# Side-chain changes in a minibinder against a Parcubacteria BRCT domain-containing protein

The target is a BRCT domain-containing protein from the Parcubacteria group, and the sequence used may represent a single domain of it. Its binding site combines hydrophobic and aromatic side chains on several helices with an acidic loop and a strand.

Target sequence: MHIKPTDISKYFNKLSIEDLQRIEDIGPTVAASIYNWFHDAQNVKLLEKLDRSGVKVEVPRSHLTGDHPRGGRFQGKSFVLTGELESVTRDEAKEKIRALGGDVSSSVSKNTDYVVVGKNPGSKYDKAMELGVKIIDEKEFLRTIKD

Starting binder, 74 residues: SPDENTVELEIDANSSASEIMTEVKKAVKKARKEGKKVEIIVPKSLSQEKFKLVLATYLIAVAIFGPVTIVFKN

The two are predicted to dock like this:
Amino acid sequence: MHIKPTDISKYFNKLSIEDLQRIEDIGPTVAASIYNWFHDAQNVKLLEKLDRSGVKVEVPRSHLTGDHPRGGRFQGKSFVLTGELESVTRDEAKEKIRALGGDVSSSVSKNTDYVVVGKNPGSKYDKAMELGVKIIDEKEFLRTIKD
Amino acid sequence: SPDENTVELEIDANSSASEIMTEVKKAVKKARKEGKKVEIIVPKSLSQEKFKLVLATYLIAVAIFGPVTIVFKN
Repeated sequence: MHIKPTDISKYFNKLSIEDLQRIEDIGPTVAASIYNWFHDAQNVKLLEKLDRSGVKVEVPRSHLTGDHPRGGRFQGKSFVLTGELESVTRDEAKEKIRALGGDVSSSVSKNTDYVVVGKNPGSKYDKAMELGVKIIDEKEFLRTIKD
Repeated sequence: SPDENTVELEIDANSSASEIMTEVKKAVKKARKEGKKVEIIVPKSLSQEKFKLVLATYLIAVAIFGPVTIVFKN
């Protein structure tokens, strides 16, 4: 998976100096230095130039971009998709789940962590209800992958 | 495999943030000075915060020392 230099900048631009200090062994002085770097217009322009030149940073699957540490927020989580999704295709949803460290299965089991329900769900919805598997709709799913 | 045209750095998952920033800057500086690429081996156990710090440090180092081709791998 590739990310752009400006994607990294967007991540850091949202962090306060206090947020940066939550990184282990980062103190106020270093946090301020990182903060100031990503808020300096000339540095932002450099990153935009790298983007326009087609520079992409290849990220290992184990560290795909997300808002969560330790291999992505869905690390070790199993998903099943059922029904039709309105905002993304099933393939797009699978790619996003896998990018966040999750696994996508074709059948529901007691070990399934989430069933994502679109419109006109089929027997997988019924199986999830029977097994007591957590069911989330598309809106909640999309909210979760953005957070 | 690293070849003669590559500076290789393996990140220790237990390294402090300060150590990571120092090592990444040093690798980029050396690669730029020698006209080489940088290969950074990122252990799967490295926290996402520390990995994002590696990315940030690379970009900061490029701004200081000039462009360097980089590849991240496990």

The binder initially lays its second helix across target Ile8, Tyr11, Phe12, Trp37 and Phe38, while its first helix and last strand meet neighboring surfaces. All structures and binding effects here are computed, and experiments might show otherwise. Each step changes the running best, at first the starting binder, and is compared with it.

## Step 1: phenylalanine in place of Gln48

Binder Gln48, in the second helix, lies against target His63 and hydrogen-bonds to the backbone of target Ser62. With phenylalanine, predicted binding is reduced, and the change is dropped. The variant has no reliable pose, so its contacts cannot be interpreted, although phenylalanine could not make the original hydrogen bond.

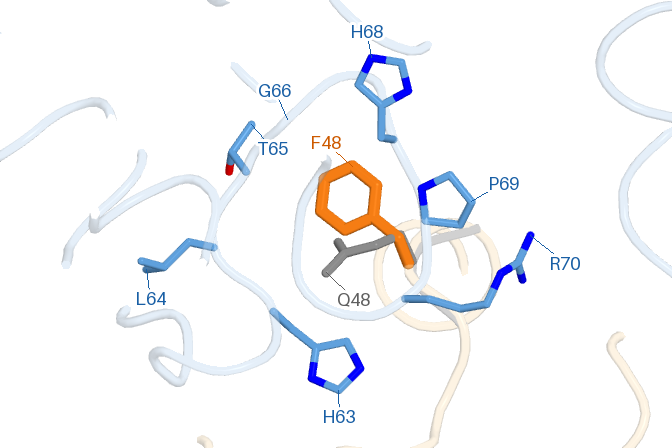
Phenylalanine (orange) in place of Gln48 (gray), with the variant overlaid on the earlier pose near target His63, Leu64 and Arg70 (blue). The close-ups each come from a single predicted structure, whose polar contacts are dashed; the discussion ignores those that don't recur across predictions.

## Step 2: aspartate in place of Thr69

Binder Thr69, in the loop before the last strand, has no consistent contact with the target. The aspartate variant comes out ahead in the prediction and becomes the running best. Asp69 rests against target Lys56 and hydrogen-bonds to its backbone, and binder Ile70 gains a backbone bond to the same residue. Aspartate probably helps secure the pairing of the two strands.

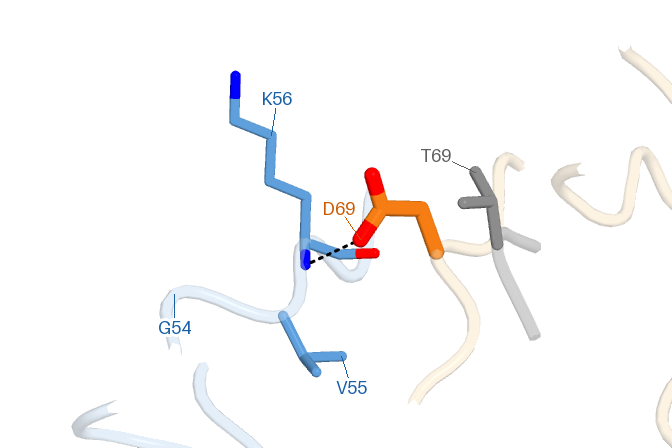
Aspartate in place of Thr69, beside target Gly54, Val55 and Lys56.

## Step 3: methionine in place of Lys52

From the second helix, binder Lys52 contacts target Tyr11 and Phe12 and hydrogen-bonds to the tyrosine. Methionine improves predicted binding and is carried forward. It gives up the hydrogen bond but keeps both aromatic contacts and reaches target Pro69. An uncharged chain may be easier to bury against these rings.

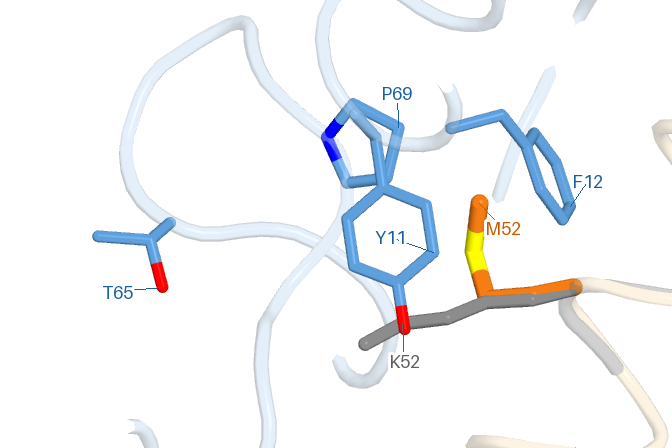
Methionine in place of Lys52, near target Tyr11, Phe12 and Pro69.

## Step 4: serine in place of Ala17, phenylalanine in place of Gln48, threonine in place of Val71

Binder Ala17, in the first helix, contacts target Asp25 and Ile26. Binder Gln48 now hydrogen-bonds to target His63 and Arg70, and binder Val71, in the last strand, lies on target Glu58. Predicted binding is essentially unchanged, and none of these changes is kept.

Ser17 bonds to the backbone of target Glu24, Phe48 turns to target Tyr11, and Thr71 only grazes target Glu58. Binder Glu10 also gains salt bridges to target Lys94 and Arg98, so gains may offset the lost glutamine bonds.

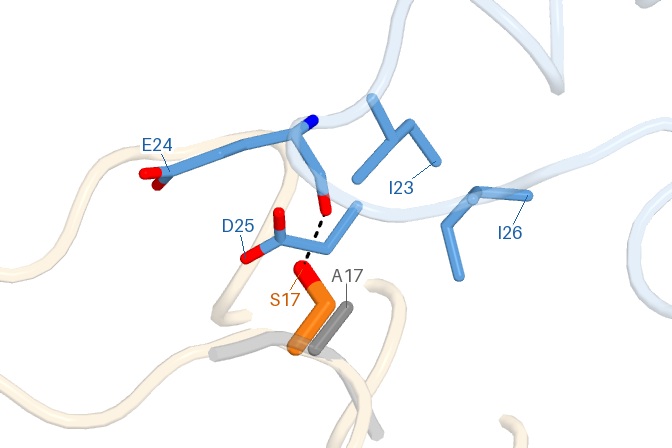
Serine in place of Ala17, with the old binder overlaid on the new pose near target Glu24, Asp25 and Ile26.

## Step 5: phenylalanine in place of Gln48, methionine in place of Ile60

Binder Gln48 bonds to target His63 and Arg70, while binder Ile60, further along the second helix, rests on target Trp37. This variant is a poorer predicted binder and is set aside. Met60 retains the tryptophan contact, and Phe48 again trades hydrogen bonds for contact with target Tyr11. That trade is a plausible cause, consistent with step 1, but the two changes are not separated here.

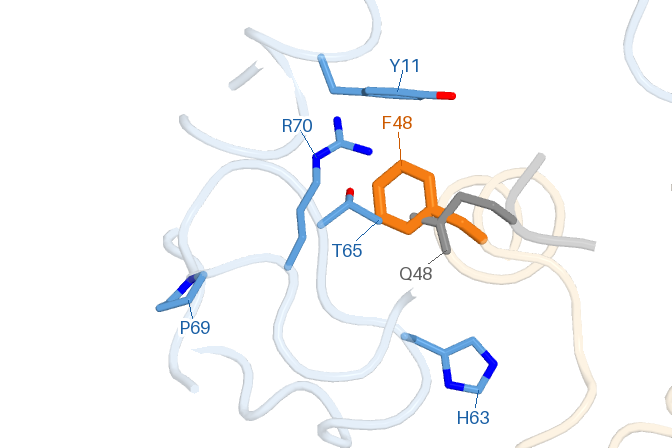
Phenylalanine in place of Gln48, among target Tyr11, His63 and Arg70.

## Step 6: leucine in place of Ser18, methionine in place of Ile60, alanine in place of Ile70

Binder Ser18, in the first helix, makes no lasting contact, and binder Ile60 lies on target Trp37. Binder Ile70 touches target Val57 and pairs through its backbone with target Lys56 and Glu58. Predicted binding improves, and all three changes enter the running best.

Leu18 brushes target Asp25 and Val30, while Met60 spans target Ile34 and Trp37. Ala70 loses the valine contact but keeps the strand pairing, which evidently needs no large side chain. Elsewhere, binder Asp12 and Lys44 gain hydrogen bonds to target Ser106, Arg98 and Asp103. No single change can be credited.

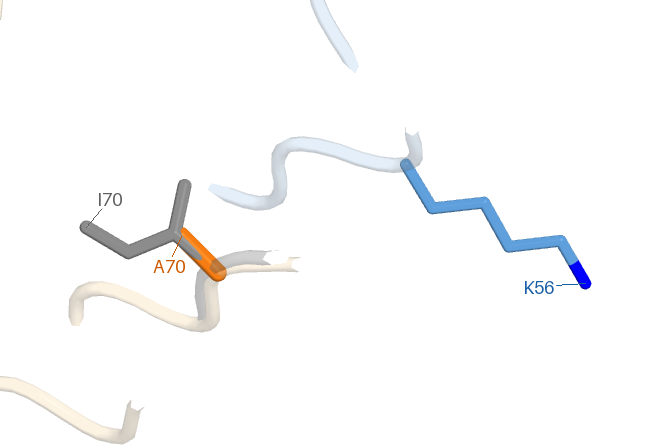
Alanine in place of Ile70, with the old binder overlaid on the new pose beside target Lys56.

## Step 7: leucine in place of Phe51, methionine in place of Leu53, isoleucine in place of Val68

In the second helix, binder Phe51 covers target Val59, Pro60 and His63, and binder Leu53 lightly touches target Phe12, Ile23, Ile26 and Ile34. Binder Val68, in a loop, grazes target Val55. The combination falls behind in the prediction and is discarded.

Met53 packs more closely and Ile68 remains marginal, but Leu51 holds only target His63. Losing the ring's broad coverage may outweigh any gain from the methionine.

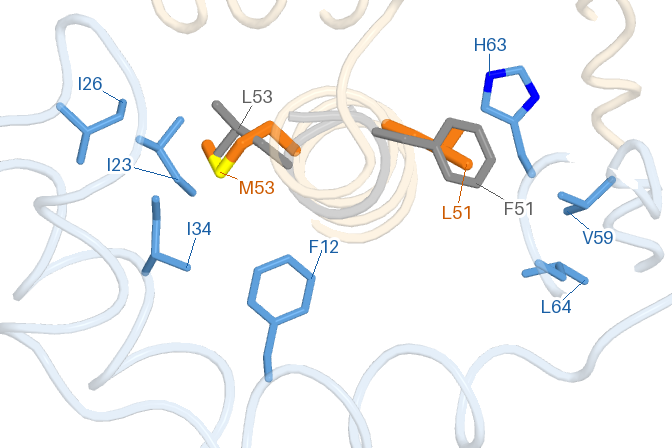
Leucine in place of Phe51 and methionine in place of Leu53, near target Phe12, Ile23, Ile34, Val59 and His63.

## Step 8: asparagine in place of Leu55, arginine in place of Asn74

Binder Leu55, in the second helix, packs against target Ile8 and Val59. The binder's terminal Asn74 rests on target Pro60 and hydrogen-bonds to target Ser62 and His63. Predicted binding is sharply reduced, so the running best stands.

Asn55 leaves its hydrophobic partners for target Leu64, and Arg74 loses the hydrogen bonds and scarcely reaches the proline. Either a polar group in a nonpolar site or an overlong terminal side chain could be responsible.

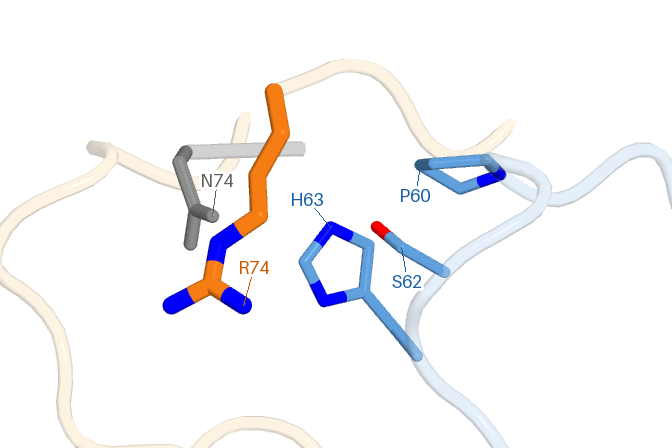
Arginine in place of Asn74, beside target Pro60, Ser62 and His63.

## Step 9: glutamate in place of Leu59

Binder Leu59 projects from the second helix into a pocket formed by target Pro5, Ile8, Phe38 and Leu47. Glutamate makes a far poorer predicted binder and is not retained. It occupies much the same pocket, apart from the phenylalanine contact, but finds no charged partner. The likely cost is stripping water from a carboxylate without compensation.

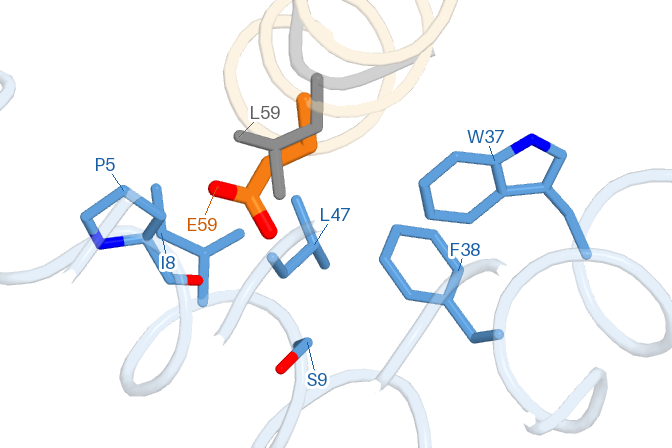
Glutamate in place of Leu59, among target Pro5, Ile8, Phe38 and Leu47.

## Step 10: lysine in place of Ala56

Binder Ala56, midway along the second helix, faces target Phe12 and Phe38. The lysine variant comes out far behind in the prediction and is dropped. Lysine adds contact with target Ile34, but binder Met60 loses that residue and binder Met21 loses target Val30. A long, charged chain probably crowds this nonpolar space and disturbs the neighboring packing.

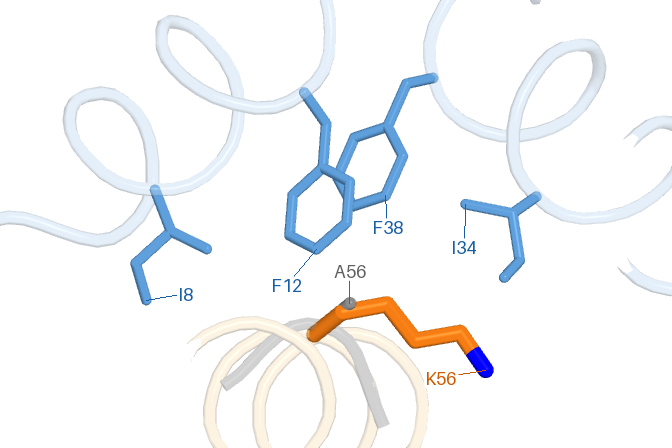
Lysine in place of Ala56, among target Ile8, Phe12, Ile34 and Phe38.

## Step 11: isoleucine in place of Val42, lysine in place of Met60, arginine in place of Lys73

Binder Val42, in the second strand, contacts target His63, and binder Met60 covers target Ile34 and Trp37. Binder Lys73, in the last strand, only skims target Pro60. Together the changes reduce predicted binding, and none is kept.

Ile42 preserves its contact, whereas Lys60 loses target Ile34 and brings charge to a hydrophobic patch. Arg73 forms a salt bridge with target Glu95 but approaches the positive target Arg98. Either of these charge placements might contribute.

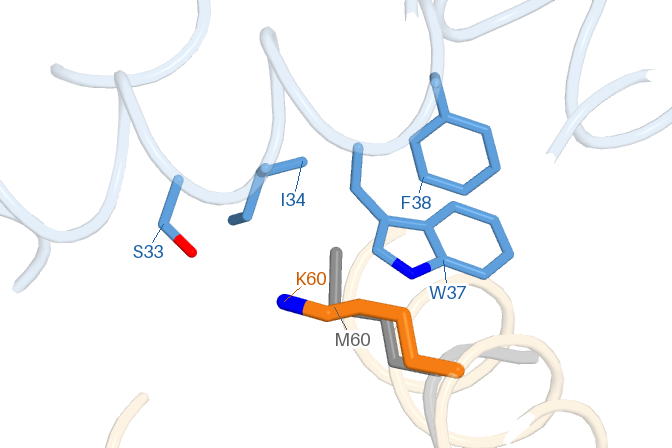
Lysine in place of Met60, near target Ile34, Trp37 and Phe38.

## Step 12: leucine in place of Phe51

Binder Phe51, which covers target Val59, Pro60 and His63, is now changed alone. Predicted binding is reduced, and phenylalanine stays. Leu51 makes no persistent contact with the target, suggesting that this position needs the reach of the ring as well as hydrophobicity. This change could therefore account for the result of step 7.

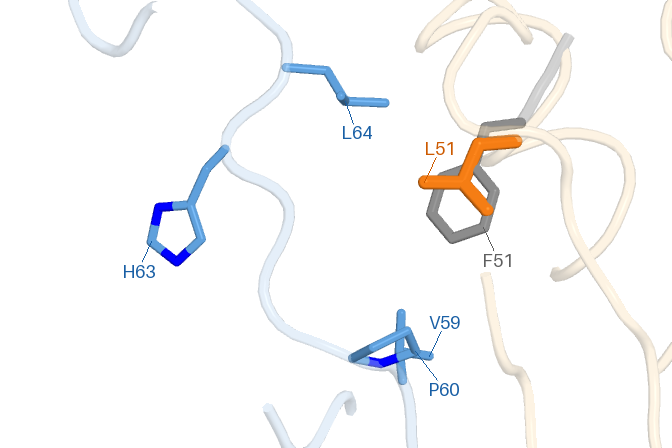
Leucine in place of Phe51, near target Val59, Pro60 and His63.

## Step 13: isoleucine in place of Ala56

Binder Ala56 sits against target Phe12 and Phe38. With isoleucine the design is a poorer predicted binder, though by less than with lysine, and alanine remains. Ile56 also reaches target Ile34, and binder Met21 again loses target Val30. Since isoleucine is uncharged, bulk itself appears to be a problem, with charge perhaps adding to the penalty for lysine.

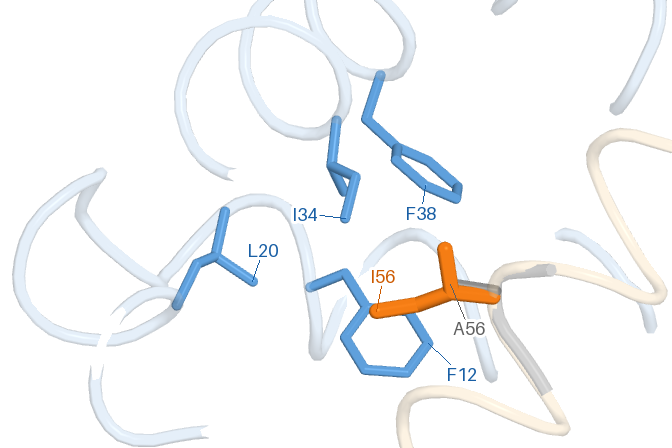
Isoleucine in place of Ala56, among target Phe12, Ile34 and Phe38.

## Step 14: glycine in place of Ala56, alanine in place of Val62

In the second helix, binder Ala56 meets target Phe12 and Phe38, and binder Val62 meets target Leu50. The pair comes out ahead in the prediction and gives the new running best.

Gly56 only lightly touches target Ile8, Phe12 and Phe38, while Ala62 keeps the leucine contact. Binder Met21 gains target Ile34 and binder Leu59 gains target Ser9, although Met52 and Met60 lose some packing. Smaller residues may let the helix settle more comfortably, in keeping with steps 10 and 13, but neither change is tested alone.

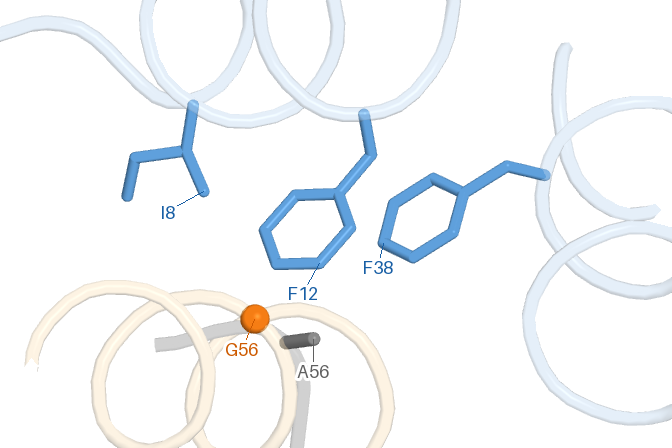
Glycine in place of Ala56, facing target Ile8, Phe12 and Phe38.

## Step 15: phenylalanine in place of Leu46

Binder Leu46, in the loop before the second helix, makes glancing contact with target His63. Phenylalanine leaves predicted binding about level and is not adopted. The ring is just as marginal, so the extra hydrophobic surface seems to go unused.

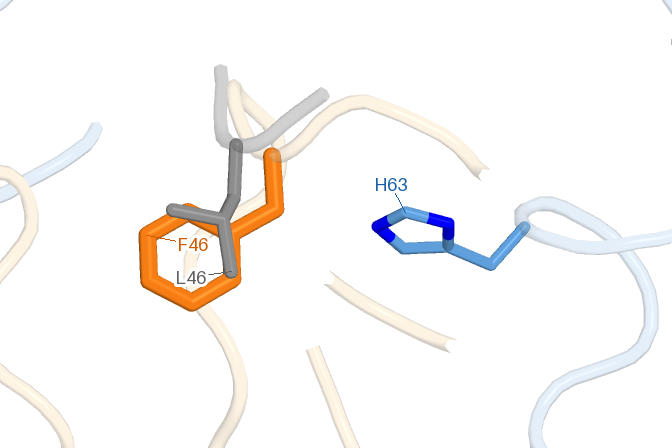
Phenylalanine in place of Leu46, near target His63.

## Step 16: phenylalanine in place of Met52

Binder Met52 now lies against target Tyr11. The prediction shows no appreciable difference with phenylalanine, and methionine stays. Phe52 keeps the tyrosine contact and adds target Leu64. The position seems to accept either nonpolar shape.

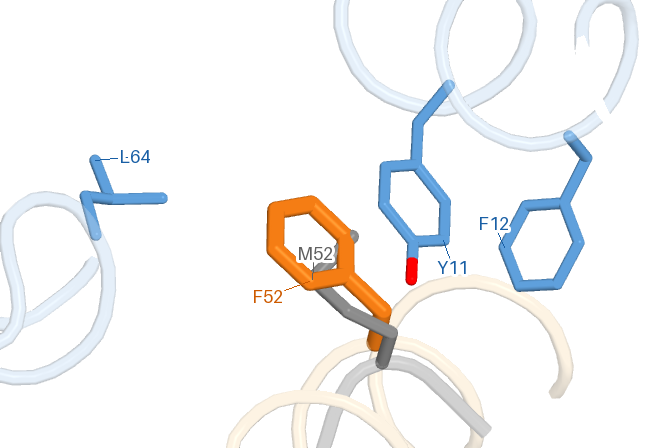
Phenylalanine in place of Met52, near target Tyr11, Phe12 and Leu64.

## Step 17: threonine in place of Ser16, aspartate in place of Glu49

Binder Ser16, in a loop, contacts target Asp25, and binder Glu49, in the second helix, brushes target Ile23. Predicted binding is virtually unchanged, and the running best stands. Thr16 keeps its partner and Asp49 sits closer to the isoleucine. Both changes preserve the original chemistry, which may explain the lack of effect.

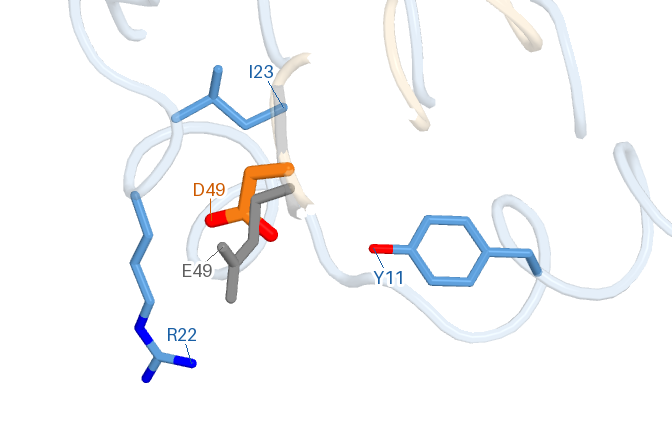
Aspartate in place of Glu49, near target Tyr11, Arg22 and Ile23.

## The resulting design

The best design comes from step 14 and carries Leu18, Met52, Gly56, Met60, Ala62, Asp69 and Ala70. It is a far better predicted binder than the start, with a confidently modelled interface.

Final sequence: SPDENTVELEIDANSSALEIMTEVKKAVKKARKEGKKVEIIVPKSLSQEKFMLVLGTYLMAAAIFGPVDAVFKN

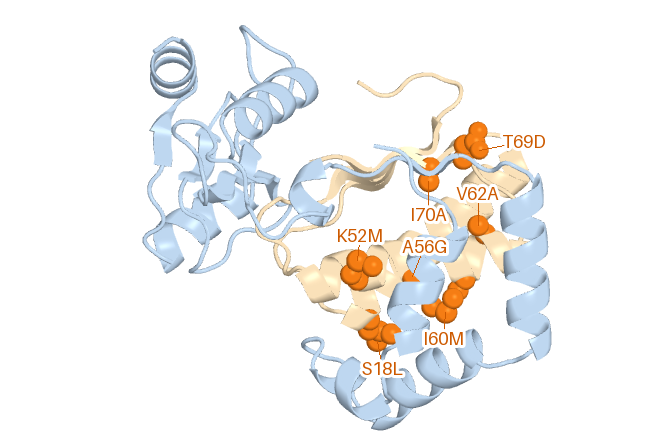
The final complex, with the target pale blue, the binder pale orange and the side chains that differ from the start as orange spheres.

## What the predictions favor on this target

The predictions favor a hydrophobic face on the binder's second helix. Its best-supported positions are binder Phe51, whose ring covers target Val59, Pro60 and His63, and binder Leu59, in the pocket around target Pro5, Ile8, Phe38 and Leu47. Binder position 52 takes methionine or phenylalanine against target Tyr11, and position 56 should stay as small as alanine or glycine. Nonpolar residues at binder positions 55 and 60, facing target Ile8 and Trp37 respectively, also appear suitable, although they were changed only in combinations.

Around this face, the predictions favor polar contacts. Binder Asp69 bonds to the backbone of target Lys56, next to the strand pairing made by binder Ala70 and Phe72. Binder Gln48 and, less certainly, Asn74 are worth keeping as hydrogen-bonding partners near target Ser62 and His63. The final model also has salt bridges from binder Glu10 to target Lys94 and Arg98, and from binder Lys50 to target Glu24 and Asp25, none tested directly.

The changes to avoid are a buried charge at binder position 59, bulk at 56 and leucine in place of the ring at 51. Added contacts alone are a poor guide, since the larger residues at 56 touch more of the target yet reduce predicted binding.